# Fitting a helical minibinder to a Rhizobium glutathione S-transferase domain

How can a small protein cover an oily, largely helical surface while also accommodating the charged groups around it? The site on this glutathione S-transferase domain-containing protein from Rhizobium mixes aromatic and aliphatic side chains with several arginines. The starting binder has 76 residues and three helices.

Target sequence: MKPFAGAGRLAMIGQRLKDGYLFGDTFTTADALLYVMVRWVRDSGLKIPDRLIAYEERVEARPAVQRALCAEGLA

Starting binder: KKKKKKIKKILEELLEPVMEFLESLNKGDFTEQDPETMLKLIARLLAKYDGNDDAPQVYKTARAVAAAAKEDAAEN

Every verdict on binding is a prediction from a modelled interface, with structures and outcomes alike computed rather than measured. Each variant is built on, and compared with, the best design so far, called the incumbent. Substitutions come in pairs, so their individual effects can only be inferred.

## 1. Binder positions 58 and 65

With alanine in place of both Val58 and Val65, the variant underperforms in silico. In the incumbent's third helix, Val58 rests against target Trp40, and Val65 against target Phe27, Ala32 and Tyr35. The variant cannot be placed reliably, but trimming both side chains to methyl groups probably leaves these nonpolar patches underfilled. The starting design stays.

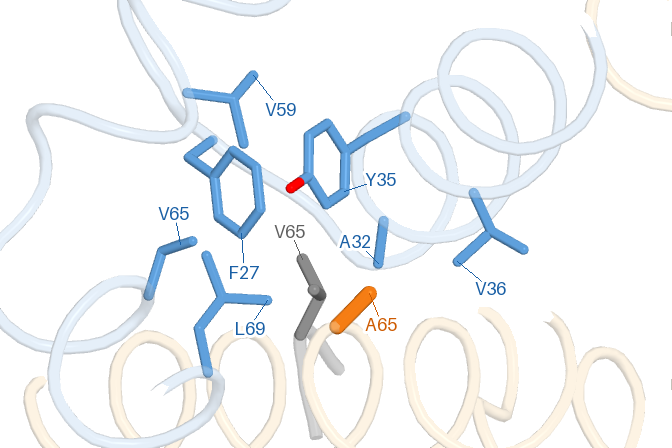
Alanine in place of binder Val65 near target Phe27, Ala32 and Tyr35, with the old side chain gray, the new one orange and target residues blue. Each close-up shows one of several predicted models, with close polar atoms joined by dashes; the text follows the consensus of the predictions, so the two can differ.

## 2. Binder positions 15 and 71

Valine in place of Leu15 and tyrosine in place of Glu71 leave predicted binding about level. In the first helix, Leu15 reaches target Phe4, Leu10 and Met37, whereas the shorter valine meets target Gly6 and Arg9. Tyr71 gives up a salt bridge to target Arg67 and only grazes the surface. These losses appear tolerable, but the incumbent stays.

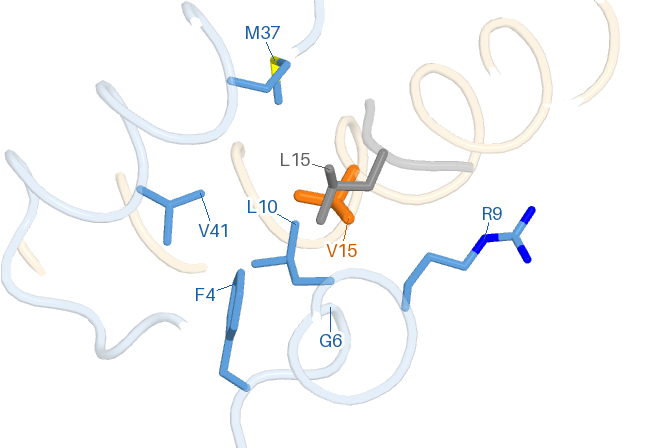
Valine in place of binder Leu15, among target Phe4, Gly6, Arg9, Leu10 and Met37.

## 3. Binder positions 12 and 22

Histidine in place of Glu12, with valine in place of Leu22, is predicted to bind more weakly. Glu12 lies against target Phe4 and hydrogen-bonds to the backbone of target Ala5. Binder Leu22 nestles among target Leu22, Ala30, Leu33 and Leu34, a cluster that valine may be too short to fill. With no dependable pose, either substitution could be responsible.

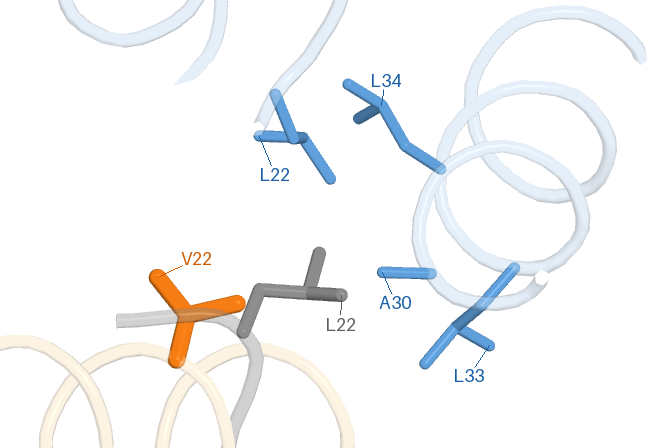
Valine in place of binder Leu22, laid onto the earlier design's pose beside target Leu22, Ala30, Leu33 and Leu34.

## 4. Binder positions 8 and 71

Phenylalanine in place of Lys8 and aspartate in place of Glu71 underperform in silico. Lys8 lays its chain along target Phe4 and Leu46 and hydrogen-bonds to the backbone of target Lys2, which a phenyl ring cannot do. The new pose is uncertain. Since variant 2 tolerates losing the Glu71 salt bridge, Phe8 is the likelier cause.

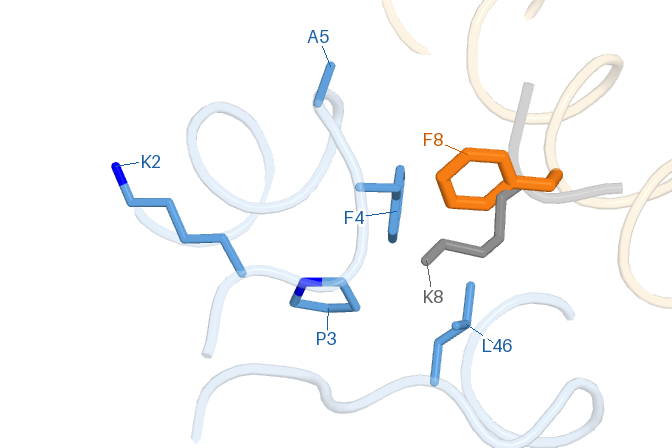
Phenylalanine in place of binder Lys8, near target Lys2, Phe4 and Leu46.

## 5. Binder positions 21 and 61

Tyrosine in place of both Phe21 and Thr61 makes little difference in silico. Either ring at 21 touches target Leu33. Tyr61 trades threonine's contacts with target Tyr35 and Val36 for target Leu69 and Arg39, hydrogen-bonding to the latter. Binder Ile10 gains contact with target Trp40, while binder Asp54 loses its hydrogen bond there. Gains and losses may cancel, and the incumbent stays.

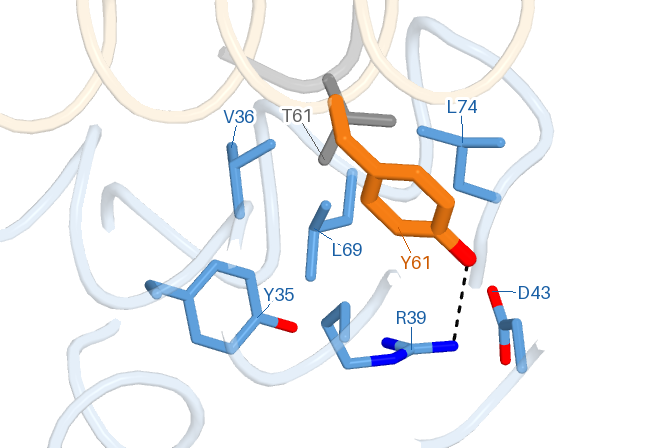
Tyrosine in place of binder Thr61, among target Tyr35, Val36, Arg39, Leu69 and Leu74.

## 6. Binder positions 38 and 72

Leucine in place of Met38 and glutamate in place of Asp72 outperform the incumbent in silico. In the second helix, Leu38 keeps methionine's contact with target Leu33 and adds target Thr29. Binder Glu72 retains the salt bridge to target Arg62, and its longer chain also meets target Phe27 and Ala64. Both seem to add packing without sacrificing existing contacts, and both carry forward.

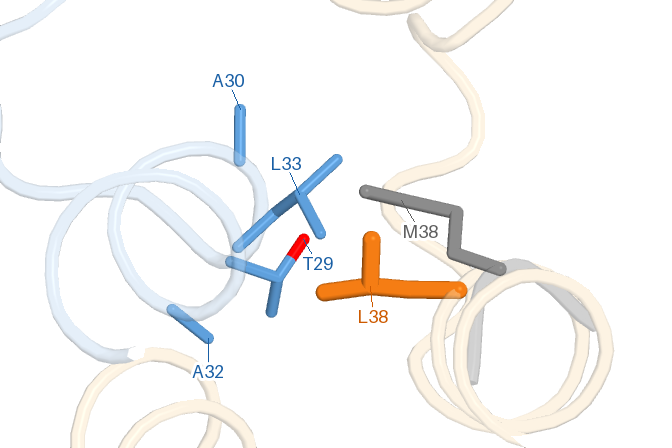
Leucine in place of binder Met38, beside target Thr29 and Leu33.

## 7. Binder positions 65 and 72

Asparagine in place of Val65, with aspartate in place of Glu72, is predicted to bind far more weakly. No trustworthy pose emerges. Asp72 merely restores the starting residue, so suspicion falls mainly on Asn65. Its amide would face target Phe27, Ala32 and Tyr35, probably shedding water without finding good hydrogen-bond partners.

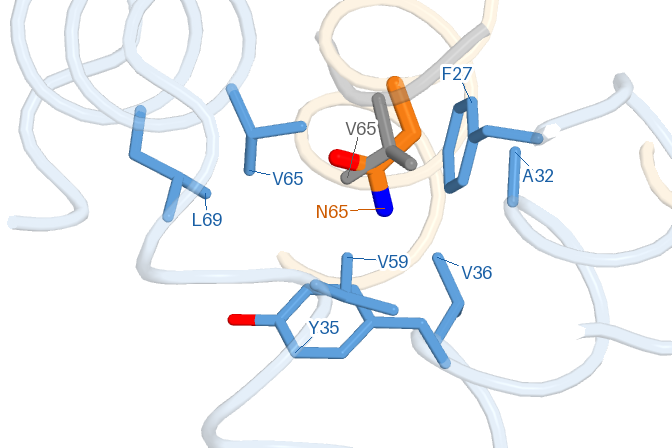
Asparagine in place of binder Val65, facing target Phe27, Ala32 and Tyr35.

## 8. Binder positions 32 and 61

With leucine in place of Glu32 and methionine in place of Thr61, the variant is predicted to bind more tightly. Glu32, in a loop, has no stable contact, whereas leucine meets target Phe23 and Ala30 and forms a backbone hydrogen bond with target Thr29. Met61 keeps target Tyr35 and extends to target Arg39 and Leu74. Elsewhere, binder Glu23 pairs with target Arg9. Wider nonpolar coverage plausibly helps, and this becomes the incumbent.

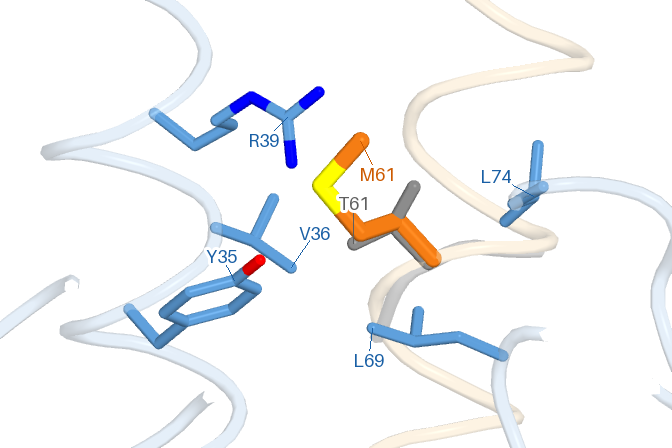
Methionine in place of binder Thr61, with target Tyr35, Arg39 and Leu74.

## 9. Binder positions 4 and 26

Arginine in place of Lys4 and glutamate in place of Asn26 underperform in silico. Arg4 exchanges contact with target Gly45 for a hydrogen bond to the backbone of target Ser44. Asn26 only brushes target Phe23, while glutamate forms a salt bridge with target Arg16. However, binder Met19 and Leu22 lose target Leu34, and the latter also loses target Leu33. The peripheral polar gains may not repay that lost packing.

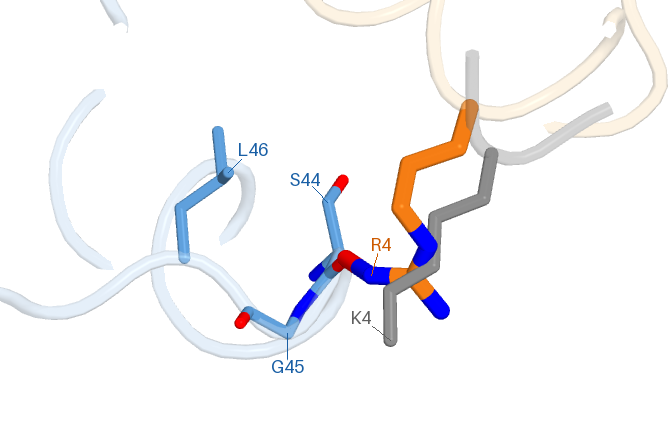
Arginine in place of binder Lys4, near target Ser44, Gly45 and Leu46.

## 10. Binder positions 15 and 18

Predicted binding is weaker with phenylalanine in place of both Leu15 and Val18. The rings keep the old contacts, with Phe15 adding target Met37 and Phe18 adding target Leu34. Yet binder Lys8 and Glu12 lose their hydrogen bonds to the target backbone, suggesting that the extra bulk nudges the first helix out of position.

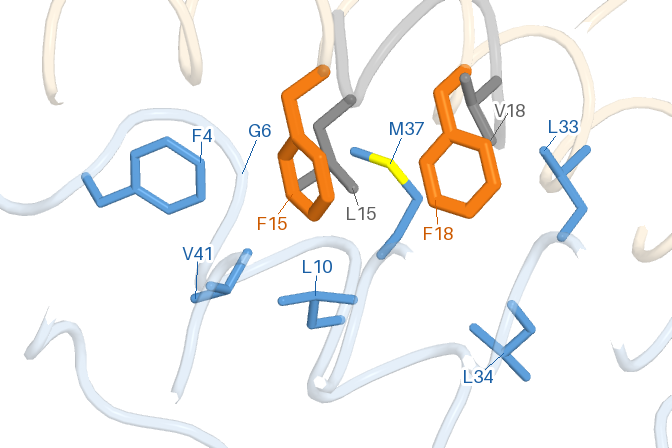
Phenylalanine in place of binder Leu15 and Val18, against target Phe4, Leu10, Leu33, Leu34 and Met37.

## 11. Binder positions 33 and 63

Histidine in place of Gln33, with lysine in place of Arg63, underperforms the incumbent in silico. Gln33 skims target Thr29, while histidine leans on target Phe23. Arg63 forms a salt bridge with target Glu72, but lysine finds no lasting partner. Losing that ion pair may outweigh the new loop contact.

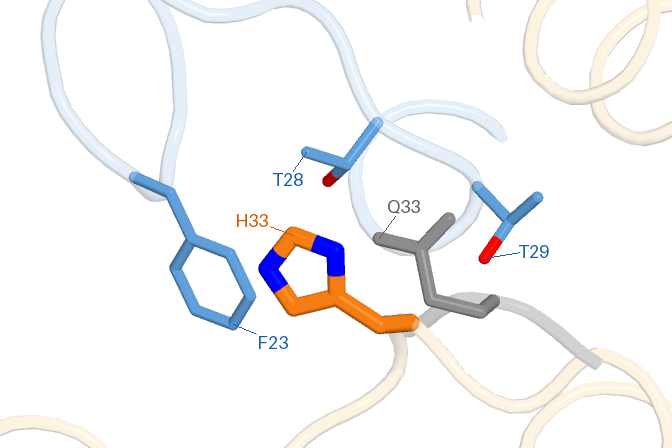
Histidine in place of binder Gln33, near target Phe23, Thr28 and Thr29.

## 12. Binder positions 11 and 15

Methionine in place of Leu11 and phenylalanine in place of Leu15 give a variant predicted to bind more weakly. Met11 keeps target Trp40 and gains target Met37, but lets go of target Phe4 and Val41. Phe15 also leaves target Phe4, shifting toward target Arg9. Binder Met19 and Leu22 lose target Leu34. The original leucines appear to seat this helix better.

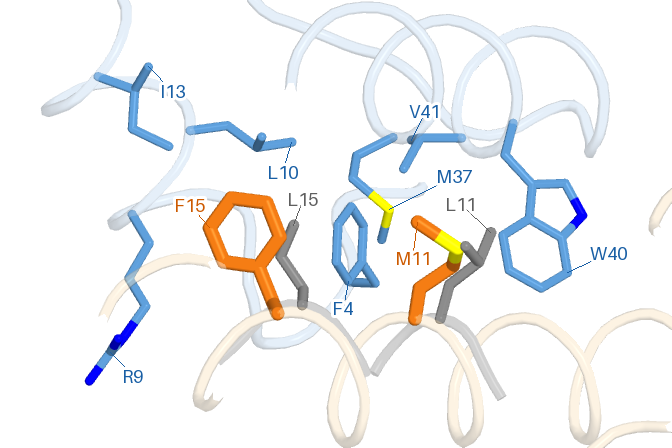
Methionine and phenylalanine in place of binder Leu11 and Leu15, with target Phe4, Arg9, Leu10, Met37 and Trp40.

## 13. Binder positions 62 and 69

Valine in place of both Ala62 and Ala69 outperforms the incumbent in silico. The partners are unchanged: target Val36 for position 62, and target Phe27, Thr28 and Thr29 for position 69. The added methyl groups may fill these spaces more snugly. Some neighbouring contacts lapse, while binder Glu75 gains a salt bridge to target Arg67. Both valines carry forward.

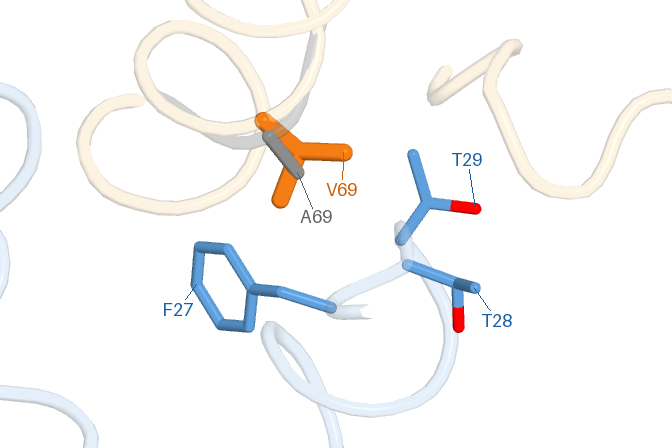
Valine in place of binder Ala69, against target Phe27, Thr28 and Thr29.

## 14. Binder positions 14 and 16

With tyrosine in place of Leu14 and aspartate in place of Glu16, the variant underperforms by a wide margin in silico. Position 14 still touches target Trp40, and position 16 still pairs with target Arg9. The contacts do not explain so large a drop, though a bulky, hydroxyl-bearing ring may fit poorly beside the tryptophan.

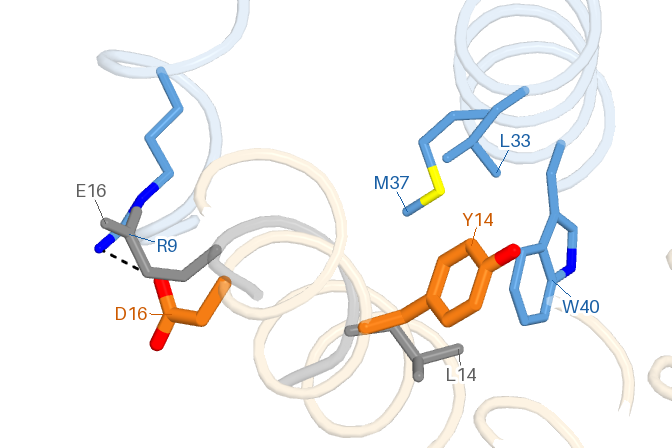
Tyrosine and aspartate in place of binder Leu14 and Glu16, near target Trp40 and Arg9.

## 15. Binder positions 34 and 60

Serine in place of Asp34 and arginine in place of Lys60 perform on a par with the incumbent in silico. Ser34 drops a marginal contact with target Thr29. Arg60 firms up lysine's glancing contacts, meeting target Leu74 and forming a salt bridge and a hydrogen bond with target Glu72. Water may compete for these polar groups, limiting the benefit. Neither substitution is kept.

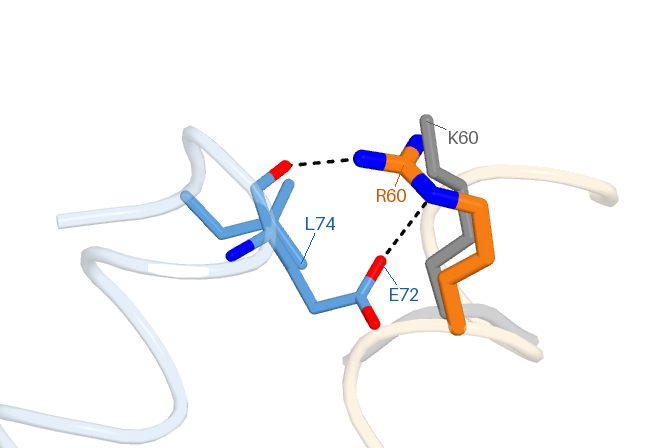
Arginine in place of binder Lys60, beside target Glu72 and Leu74.

## 16. Binder positions 20 and 33

Aspartate in place of Glu20, with arginine in place of Gln33, is predicted to bind more tightly. Glu20 hardly reaches target Arg9, whereas aspartate forms a salt bridge with it, joining binder Glu16 and Glu23. Arg33, like glutamine, only grazes target Thr29. The new ion pair is the more visible explanation, although it is not tested alone. Both substitutions enter the incumbent.

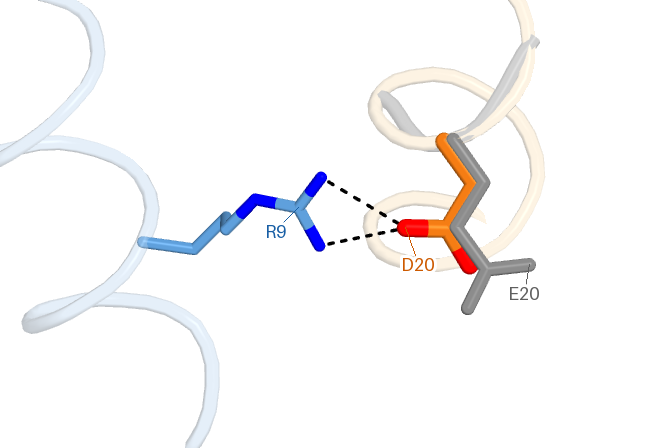
Aspartate in place of binder Glu20, next to target Arg9.

## 17. Binder positions 15 and 16

Phenylalanine in place of Leu15 and aspartate in place of Glu16 underperform in silico. Asp16 preserves the salt bridge to target Arg9, and Phe15 adds target Arg9 and Met37 to leucine's contacts. Binder Lys8, however, loses both target Phe4 and its hydrogen bond to target Lys2. As in variant 10, the ring may gain contacts at a neighbour's expense.

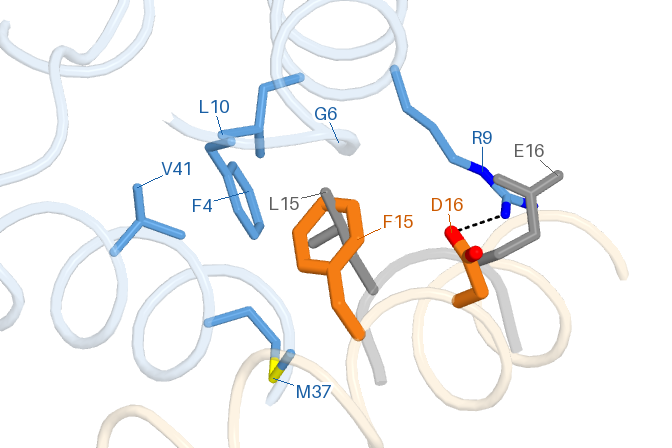
Phenylalanine and aspartate in place of binder Leu15 and Glu16, with target Phe4, Arg9, Leu10 and Met37.

## 18. Binder positions 12 and 15

Aspartate in place of Glu12 and phenylalanine in place of Leu15 are predicted to bind more weakly. Asp12 keeps the hydrogen bond to target Ala5 but no longer reaches target Phe4. Phe15 again spreads to target Arg9 and Met37, and binder Lys8 again loses its hydrogen bond. Every variant carrying Phe15 underperforms, which implicates the ring without isolating it.

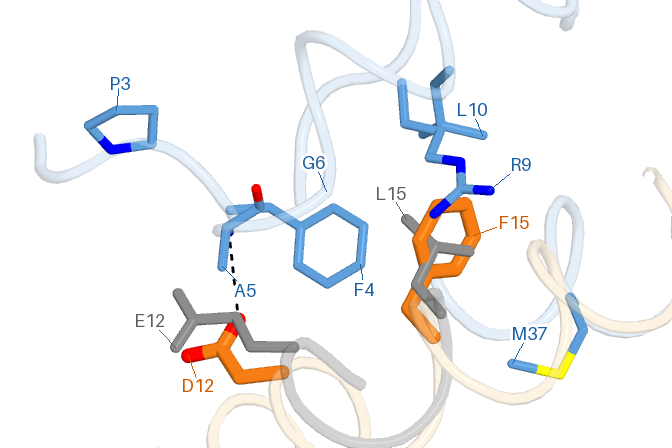
Aspartate and phenylalanine in place of binder Glu12 and Leu15, around target Phe4, Ala5, Arg9 and Met37.

## The resulting design

Variant 16 is the best overall, with a confidently modelled interface, and is predicted to bind far more tightly than the starting design. It carries Asp20, Leu32, Arg33, Leu38, Met61, Val62, Val69 and Glu72.

Final binder: KKKKKKIKKILEELLEPVMDFLESLNKGDFTLRDPETLLKLIARLLAKYDGNDDAPQVYKMVRAVAAAVKEEAAEN

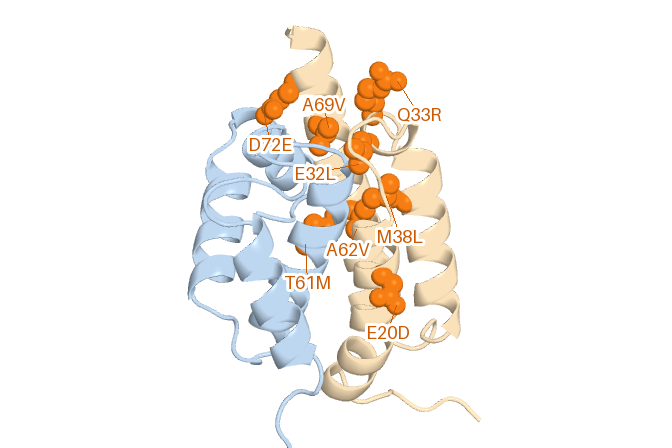
The final complex, with the target pale blue, the binder pale orange and side chains that differ from the start shown as orange spheres.

## What this target wants from a binder

The predictions favor a continuous face of medium-sized aliphatic side chains. In the binder's first helix, Leu11, Leu14, Leu15, Val18 and Leu22 cover the target from Phe4 and Trp40 to Leu33 and Leu34. Binder Leu32 and Leu38 extend that coverage to target Phe23 and Thr29. The third helix suits valines at 58, 62, 65 and 69, with a longer methionine at 61 reaching target Leu74.

Around this core, the predictions favor acids facing arginines: binder positions 16, 20 and 23 for target Arg9, 72 for target Arg62, and 71 and 75 for target Arg67. Binder Lys8 and Glu12 seem worth keeping for their hydrogen bonds to the target backbone.

Judging from paired substitutions, it is best to avoid aromatic rings at binder positions 8, 14, 15 and 18, smaller side chains at 22, 58 and 65, and especially a polar amide at 65. An extra contact or salt bridge is not expected to help if it loosens the existing packing.